# Mutating a nanobody against an archaeal Lrp/AsnC regulator

The target is an Lrp/AsnC family transcriptional regulator from Archaea, possibly a single domain of it.

Target sequence: MLSAYVLINTEAGKEKEVLDSLNSNDSVVDVSIVYGQYDLIAKVFLDDASDLPSFIMETIRPIGGITGTSTLLAAYDPSSA

Starting nanobody (both chains numbered sequentially): QVQLQESGGGLVQAGGSLRLSCAASGTDLNIDYNGWYRQAPGKERELVAGISKDGSIYYADSVKSRFTISRDNAKNTVYLQMNSLKPEDTAVYYCAALDSATLYKDYWGQGTQVTVSS

Backbone model:
Amino acid sequence: MLSAYVLINTEAGKEKEVLDSLNSNDSVVDVSIVYGQYDLIAKVFLDDASDLPSFIMETIRPIGGITGTSTLLAAYDPSSA
Amino acid sequence: QVQLQESGGGLVQAGGSLRLSCAASGTDLNIDYNGWYRQAPGKERELVAGISKDGSIYYADSVKSRFTISRDNAKNTVYLQMNSLKPEDTAVYYCAALDSATLYKDYWGQGTQVTVSS
Repeated sequence: MLSAYVLINTEAGKEKEVLDSLNSNDSVVDVSIVYGQYDLIAKVFLDDASDLPSFIMETIRPIGGITGTSTLLAAYDPSSA
Repeated sequence: QVQLQESGGGLVQAGGSLRLSCAASGTDLNIDYNGWYRQAPGKERELVAGISKDGSIYYADSVKSRFTISRDNAKNTVYLQMNSLKPEDTAVYYCAALDSATLYKDYWGQGTQVTVSS
């Protein structure tokens, strides 16, 4: 089980549409619109670290309104146990 | 940083073929995923084909059996062979890459136009 935080930028005004799309995905545990360099942060659970590149590029990035992503892998997540 | 440069687009008659190339350059390249996306006028961008570092491949249903993605790791280049082209394939094609050396940041080329005439 892998936890990751996907940092997402969007086109101006698309933040809620992107949030709604992310919330509909079963691998997305939580998503927030945030202040700072990114527009949203999404916490995701995956079965294996090798699934992360495909998840980002096949599931997250095709969502309309996303202009860029970066991802942080959790070194430890007590809630994923 | 990763830079991506597409080539191979152009005008082709229906039933024809094109081969797109995407060369990656930059420092500390550790590409975990390469993808080809397309965007037709008035439509949302769609993932057409992708290839993972481990060799796993994805195709959209609309292009399955007609398009082939491949990668030459020695040249840091990914290819999209497009056969049996249809007018519906007309779009700007974008190369994308995911690089683990930069926190899995996604990188994009400028796009190359493919136009399929009937």

Every structure and binding effect here is computed, not measured.

## Tyrosine 33 to proline, alanine 97 to methionine

What happens when the nanobody's CDR1 and CDR3 loops change together?

Result: The variant is predicted to bind much more weakly. Tyr33 lies against target Pro53, Ser54, Met57 and Glu58, hydrogen bonding to the last, while Ala97 grazes Met57. No reliable binding mode emerges for the variant, and neither mutation can be singled out.

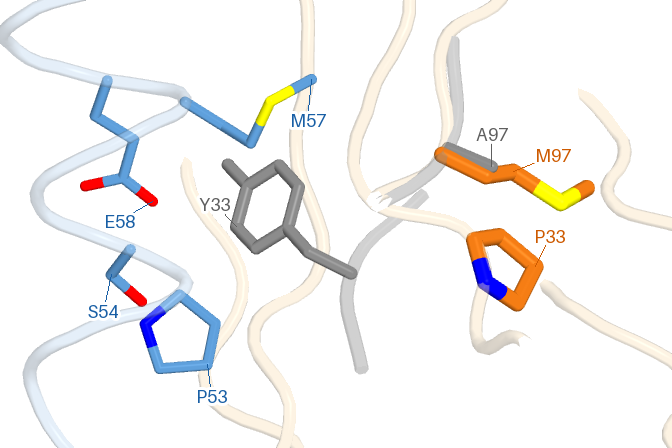
Tyrosine 33 to proline and alanine 97 to methionine overlaid on the parent's pose, with old side chains gray, new ones orange, and target Pro53, Ser54, Met57 and Glu58 blue. These views use one predicted model apiece and draw its polar contacts as dashes; a bond that most other predictions lack is treated as absent in the text.

## Leucine 103 to aspartate

Can a charged residue replace this CDR3 leucine?

Result: The mutation is predicted to be helpful, and this variant becomes the parent for subsequent mutations. Like leucine, Asp103 pairs backbones with target Thr71 and rests against Leu72. It adds a backbone hydrogen bond to target Ser70, suggesting that a polar residue suits this stretch of strand.

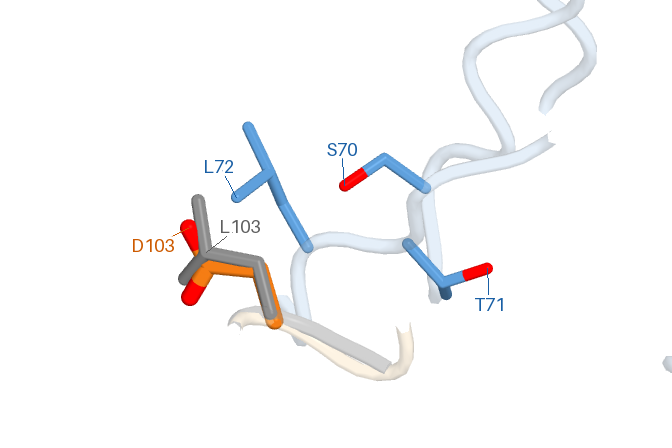
Leucine 103 to aspartate beside target Ser70, Thr71 and Leu72.

## Leucine 98 to phenylalanine, lysine 105 to tyrosine

How does CDR3 fare with more aromatic rings?

Result: Weaker binding is predicted. Phe98 keeps leucine's contacts with target Pro53, Ile56 and Met57 and adds Leu52, while Tyr105 settles against target Ser70, which lysine only brushed. However, binder Asp103 loses its strand contacts, and the backbone bond to target Thr71 passes to binder Tyr104. The added bulk may shift the loop.

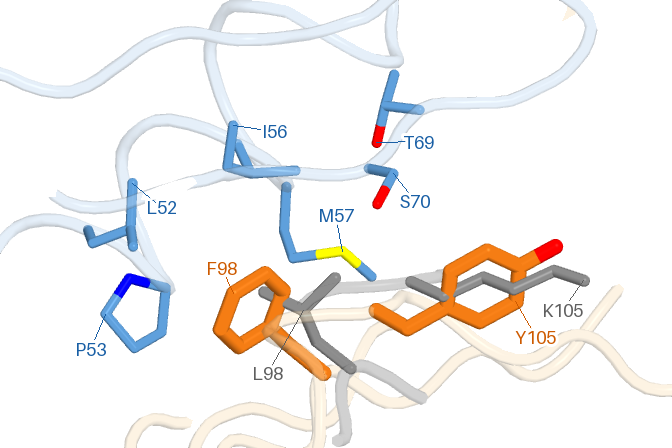
Leucine 98 to phenylalanine and lysine 105 to tyrosine, with target Leu52, Pro53, Ile56, Met57 and Ser70.

## Tyrosine 104 to arginine, aspartate 106 to serine

What if CDR3 becomes more positive?

Result: This pair is predicted to be very harmful. In the parent, Tyr104 covers target Leu52, Ile56 and Leu73, while Asp106 forms a salt bridge with target Arg61 and hydrogen bonds to Thr69. The variant cannot be placed reliably, plausibly because it gives up both hydrophobic packing and charge pairing.

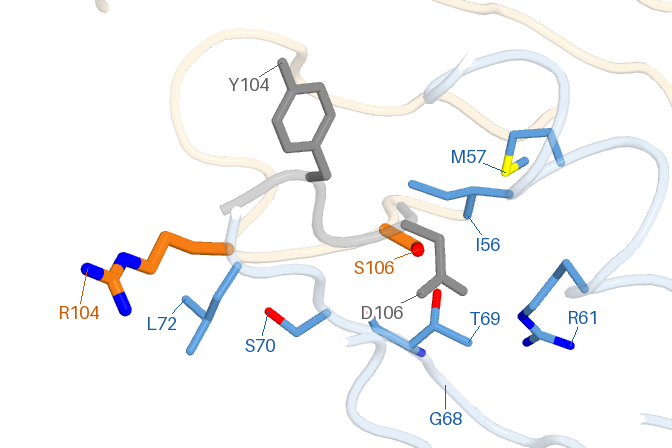
Tyrosine 104 to arginine and aspartate 106 to serine overlaid on the parent's pose, near target Ile56, Arg61 and Thr69.

## Aspartate 103 to serine

Will a smaller, neutral side chain serve here?

Result: The serine variant is predicted to bind more weakly. The backbone hydrogen bonds to target Ser70 and Thr71 survive, but contact with Leu72 disappears, perhaps because serine is too short.

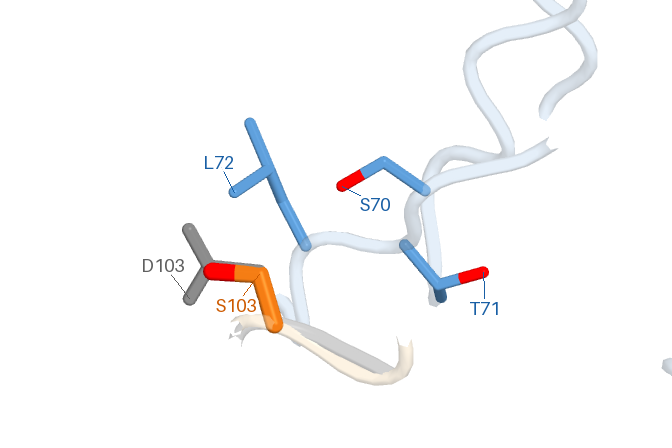
Aspartate 103 to serine beside target Ser70, Thr71 and Leu72.

## Aspartate 103 to glycine

What about removing the side chain altogether?

Result: Glycine is predicted to be harmful too. It likewise keeps the backbone bonds and loses target Leu72, although binder Asp106 gains contact with target Met57. Backbone bonding seems to be only part of this position's job.

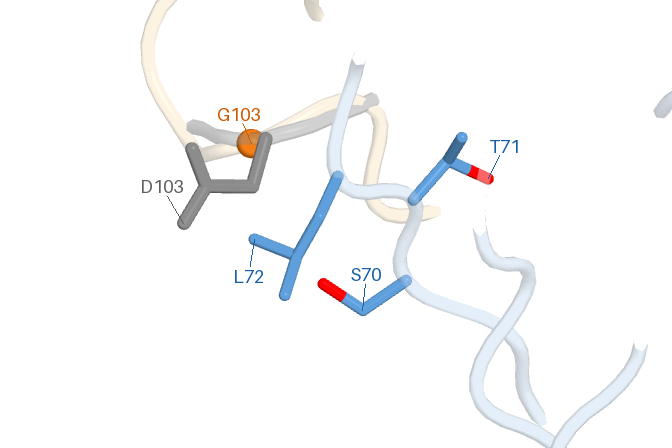
Aspartate 103 to glycine beside target Ser70, Thr71 and Leu72.

## Aspartate 32 to phenylalanine, tyrosine 58 to tryptophan

Do larger rings suit the target's helix?

Result: Predicted binding is far weaker. The parent's Asp32 touches target Pro53, and its Tyr58 touches target Glu58. Crowding is possible, but the variant yields no trustworthy arrangement to inspect.

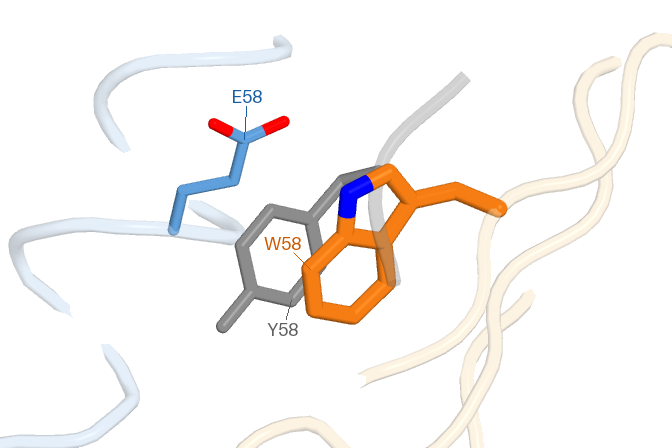
Tyrosine 58 to tryptophan beside target Glu58.

## Tyrosine 104 to tryptophan

Does ring size matter at this CDR3 position?

Result: The swap is predicted to be harmless but no improvement, so the parent keeps tyrosine. Trp104 still meets target Leu52 and Leu73 while losing Ile56. Either ring apparently covers enough of this hydrophobic patch.

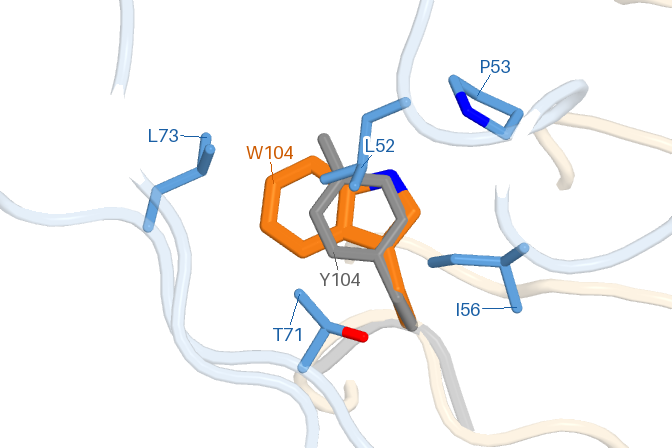
Tyrosine 104 to tryptophan among target Leu52, Ile56 and Leu73.

## Tyrosine 33 to glycine, tyrosine 58 to lysine

What follows from replacing both of these helix-facing tyrosines?

Result: The variant is predicted to bind more tightly and becomes the parent, retaining Asp103. Gly33 gives up tyrosine's broad helix contacts and makes a backbone hydrogen bond to target Arg61, which binder Tyr37 now also touches and hydrogen bonds to. Lys58 stays against target Glu58, bringing a complementary charge.

Nearby, binder Leu47 moves from target Glu58 to Met57, Leu98 loses target Met57, and Tyr104 loses target Ile56. Closer engagement of Arg61 may outweigh these losses, but neither mutation is tested alone.

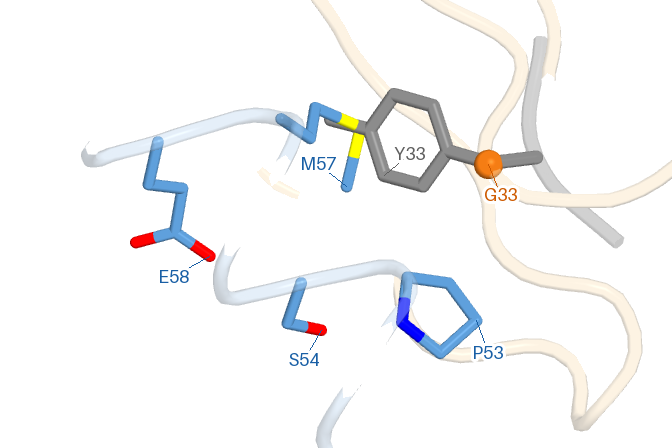
Tyrosine 33 to glycine beside target Pro53, Ser54, Met57 and Glu58.

## Glycine 33 to tryptophan, aspartate 106 to methionine

Can hydrophobic side chains take over around target Arg61?

Result: The combination is predicted to be very harmful. Both original residues bond to that arginine, and Asp106 also pairs backbones with target Thr69. The variant has no dependable modelled placement, perhaps reflecting added bulk, lost charge or both.

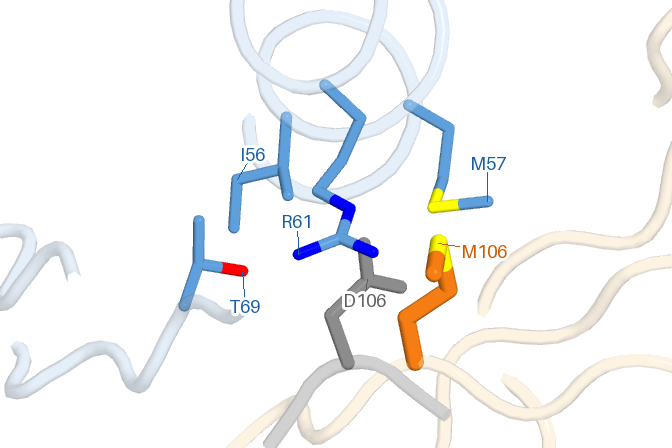
Aspartate 106 to methionine near target Ile56, Met57, Arg61 and Thr69.

## Glycine 35 to serine, aspartate 103 to threonine

What do new hydroxyl groups bring?

Result: Much weaker binding is predicted. Ser35 contacts target Met57 and hydrogen bonds to Arg61, both of which glycine only skimmed. Thr103 keeps target Leu72 and bonds to Ser70, but backbone pairing with Thr71 shifts to binder Tyr104. Binder Leu98 also loses target Ile56, so the new bonds may come at the expense of CDR3's fit.

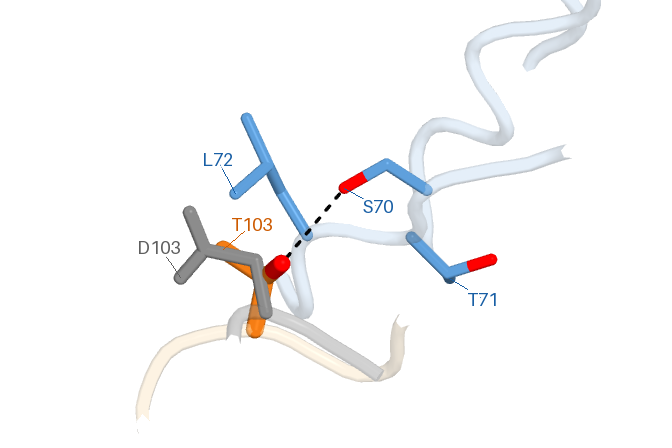
Aspartate 103 to threonine beside target Ser70, Thr71 and Leu72.

## Aspartate 106 to asparagine

Can a neutral residue of similar shape stand in?

Result: Asparagine is predicted to be very harmful. It touches and hydrogen bonds to target Arg61, but the salt bridge and backbone pairing with Thr69 are gone. Binder Tyr104 also loses target Leu73. With shape nearly unchanged, the missing negative charge is the likely cause.

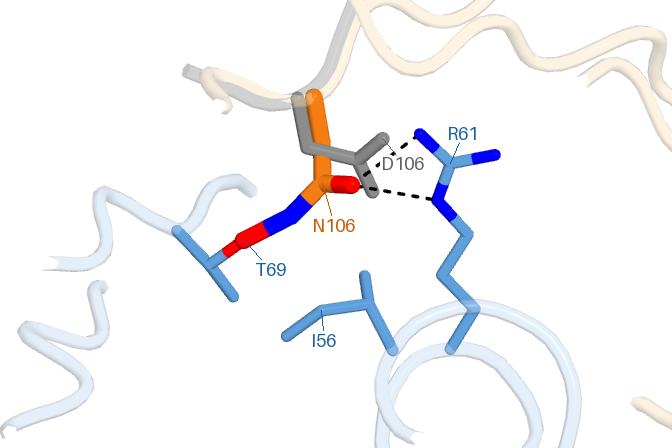
Aspartate 106 to asparagine near target Ile56, Arg61 and Thr69.

## Aspartate 32 to isoleucine, asparagine 34 to leucine

How does a more hydrophobic CDR1 perform?

Result: It is predicted to bind more weakly. Like their predecessors, Ile32 meets target Pro53 and Leu34 hardly reaches target Met57 and Arg61. Hydrogen bonds appear elsewhere, but binder Tyr37 and Leu47 lose their packing against Met57, which may explain the decline.

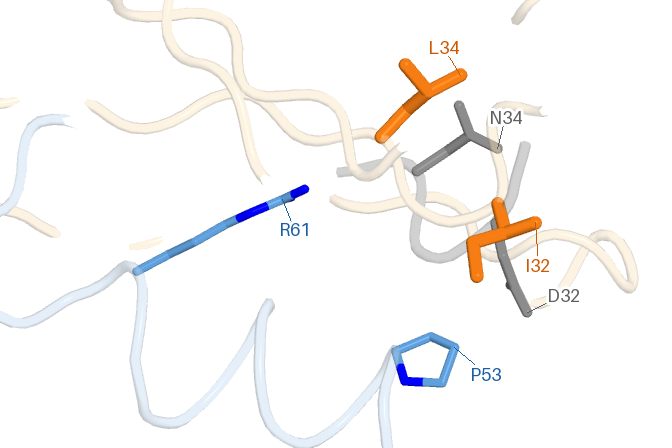
Aspartate 32 to isoleucine and asparagine 34 to leucine, with target Pro53 and Arg61.

## Isoleucine 51 to methionine, alanine 96 to aspartate

What about another acid near target Arg61, alongside a CDR2 swap?

Result: The prediction is for far weaker binding. Ala96 sits against that arginine, while Ile51 has only glancing contact with target Met57. The variant finds no convincing pose. Aspartate may not fit in alanine's space, though the methionine could also be responsible.

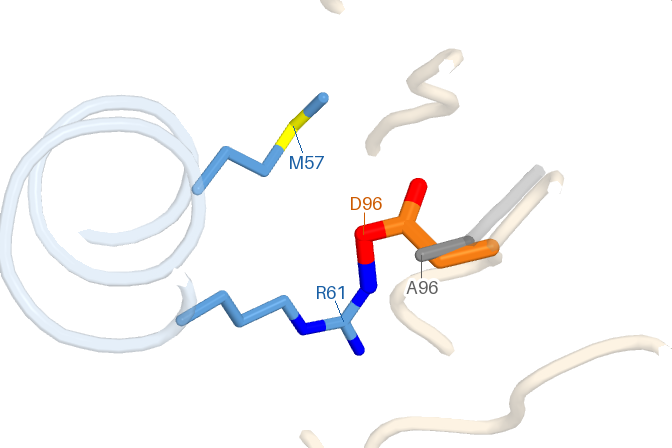
Alanine 96 to aspartate near target Met57 and Arg61.

## Tyrosine 104 to phenylalanine

Does this tyrosine's hydroxyl matter?

Result: Removing it is predicted to be harmless, with binding about the same, and the parent stays. Phe104 preserves the contacts with target Leu52 and Leu73, suggesting that the ring does the work.

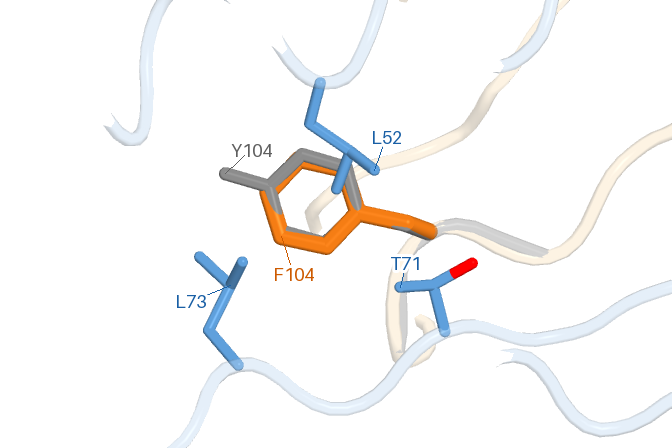
Tyrosine 104 to phenylalanine beside target Leu52, Thr71 and Leu73.

## Isoleucine 51 to arginine

What does a positive charge do at the interface's margin?

Result: This mutation is predicted to be very harmful. Either residue merely brushes target Met57, and binder Arg45 gains a hydrogen bond to the backbone of target Ile66. These contacts do not explain the loss.

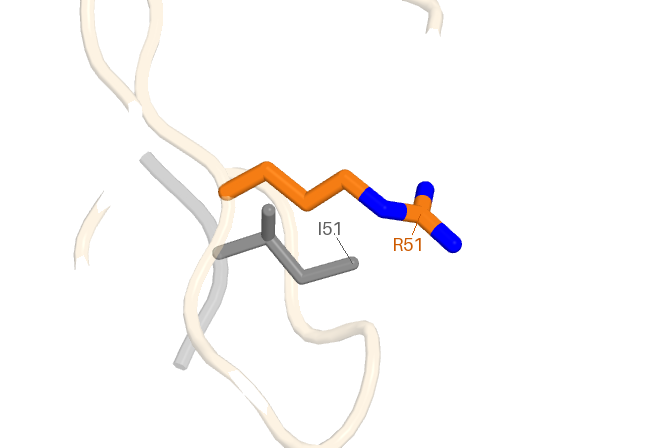
Isoleucine 51 to arginine, with no target residue close enough to draw.

## Serine 52 to tyrosine

Does it pay to reach farther from CDR2?

Result: The variant is predicted to bind much more weakly. Tyr52 presses against target Pro53, Ser54 and Met57, which serine scarcely reached, and hydrogen bonds to Glu58. Despite further gains elsewhere, binder Gly33 and Tyr37 lose their hydrogen bonds to target Arg61, and Tyr37 its packing against Met57. Those interactions appear worth more than their replacements.

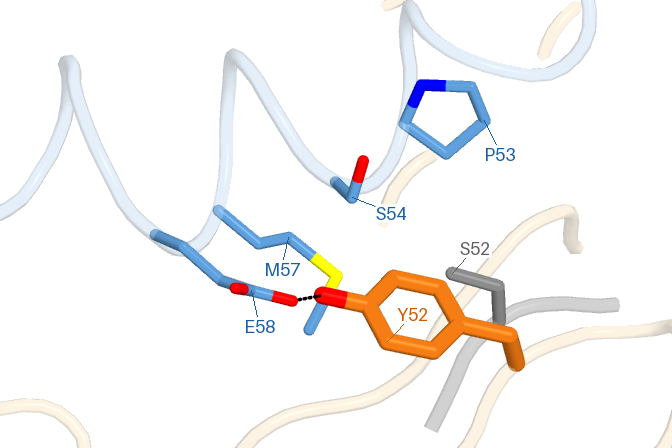
Serine 52 to tyrosine beside target Pro53, Ser54, Met57 and Glu58.

## Tyrosine 104 to threonine

Can a small, branched residue replace the ring?

Result: Threonine is predicted to be very harmful. It retains target Leu52, loses Leu73, and takes over backbone pairing with Thr71 from binder Asp103. Binder Asp103 and Lys105 pick up target Ser70. Since phenylalanine and tryptophan are tolerated, aromatic bulk probably helps seat this loop.

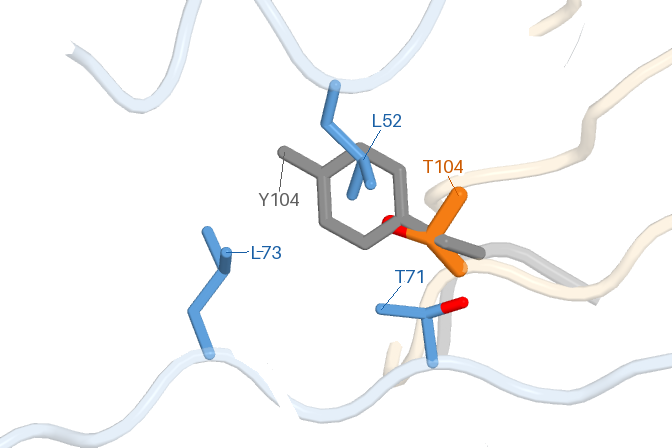
Tyrosine 104 to threonine beside target Leu52, Thr71 and Leu73.

## Leucine 29 to phenylalanine, threonine 102 to arginine

What happens when positions outside the contact surface change?

Result: Tighter binding is predicted, and both mutations are kept. Neither position touches the target consistently before or after, and binder Tyr104 loses target Leu73. The contacts leave this gain unexplained.

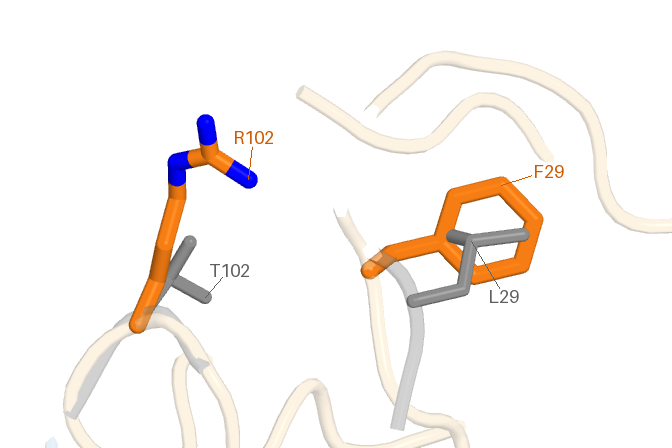
Leucine 29 to phenylalanine and threonine 102 to arginine, with no target residue close enough to draw.

## The final design

This last variant is the best overall and is predicted to bind much more tightly than the start. It carries Phe29, Gly33, Lys58, Arg102 and Asp103, and its interface is modelled with confidence.

Final sequence: QVQLQESGGGLVQAGGSLRLSCAASGTDFNIDGNGWYRQAPGKERELVAGISKDGSIKYADSVKSRFTISRDNAKNTVYLQMNSLKPEDTAVYYCAALDSARDYKDYWGQGTQVTVSS

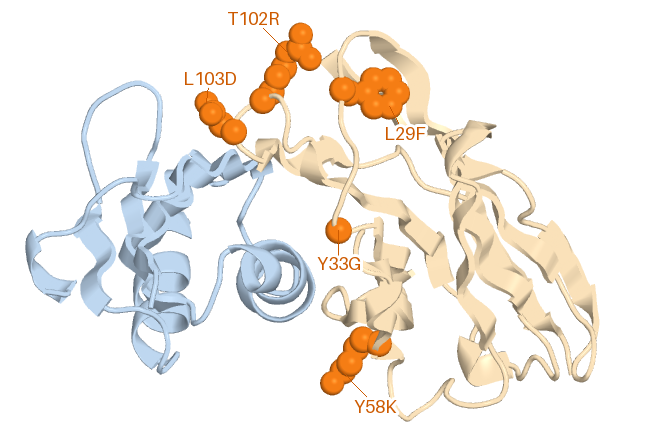
The final complex, with the target pale blue, the binder pale orange and mutated side chains as orange spheres.

## What this target wants

The predictions favor surrounding target Arg61. Binder Asp106 supplies the negative charge, Tyr37 and the Gly33 backbone supply hydrogen bonds, and Ala96 and Trp108 pack alongside. Along the same helix, binder Leu98 covers target Pro53 and Ile56, Tyr37 holds target Met57, and Lys58 forms a salt bridge with target Glu58 in the final model.

On the target's strand, they favor backbone pairing with Thr69 and Thr71 through binder positions 106 and 103. Aspartate is the best residue tried at 103, where it also reaches target Leu72. Binder position 104 calls for an aromatic ring near target Leu52.

The predictions argue against neutralizing binder Asp106, shrinking 103 or 104, and placing arginine at 51 or tyrosine at 52. Extra contacts tend not to pay when they disturb the bonds around target Arg61 or shift the strand pairing.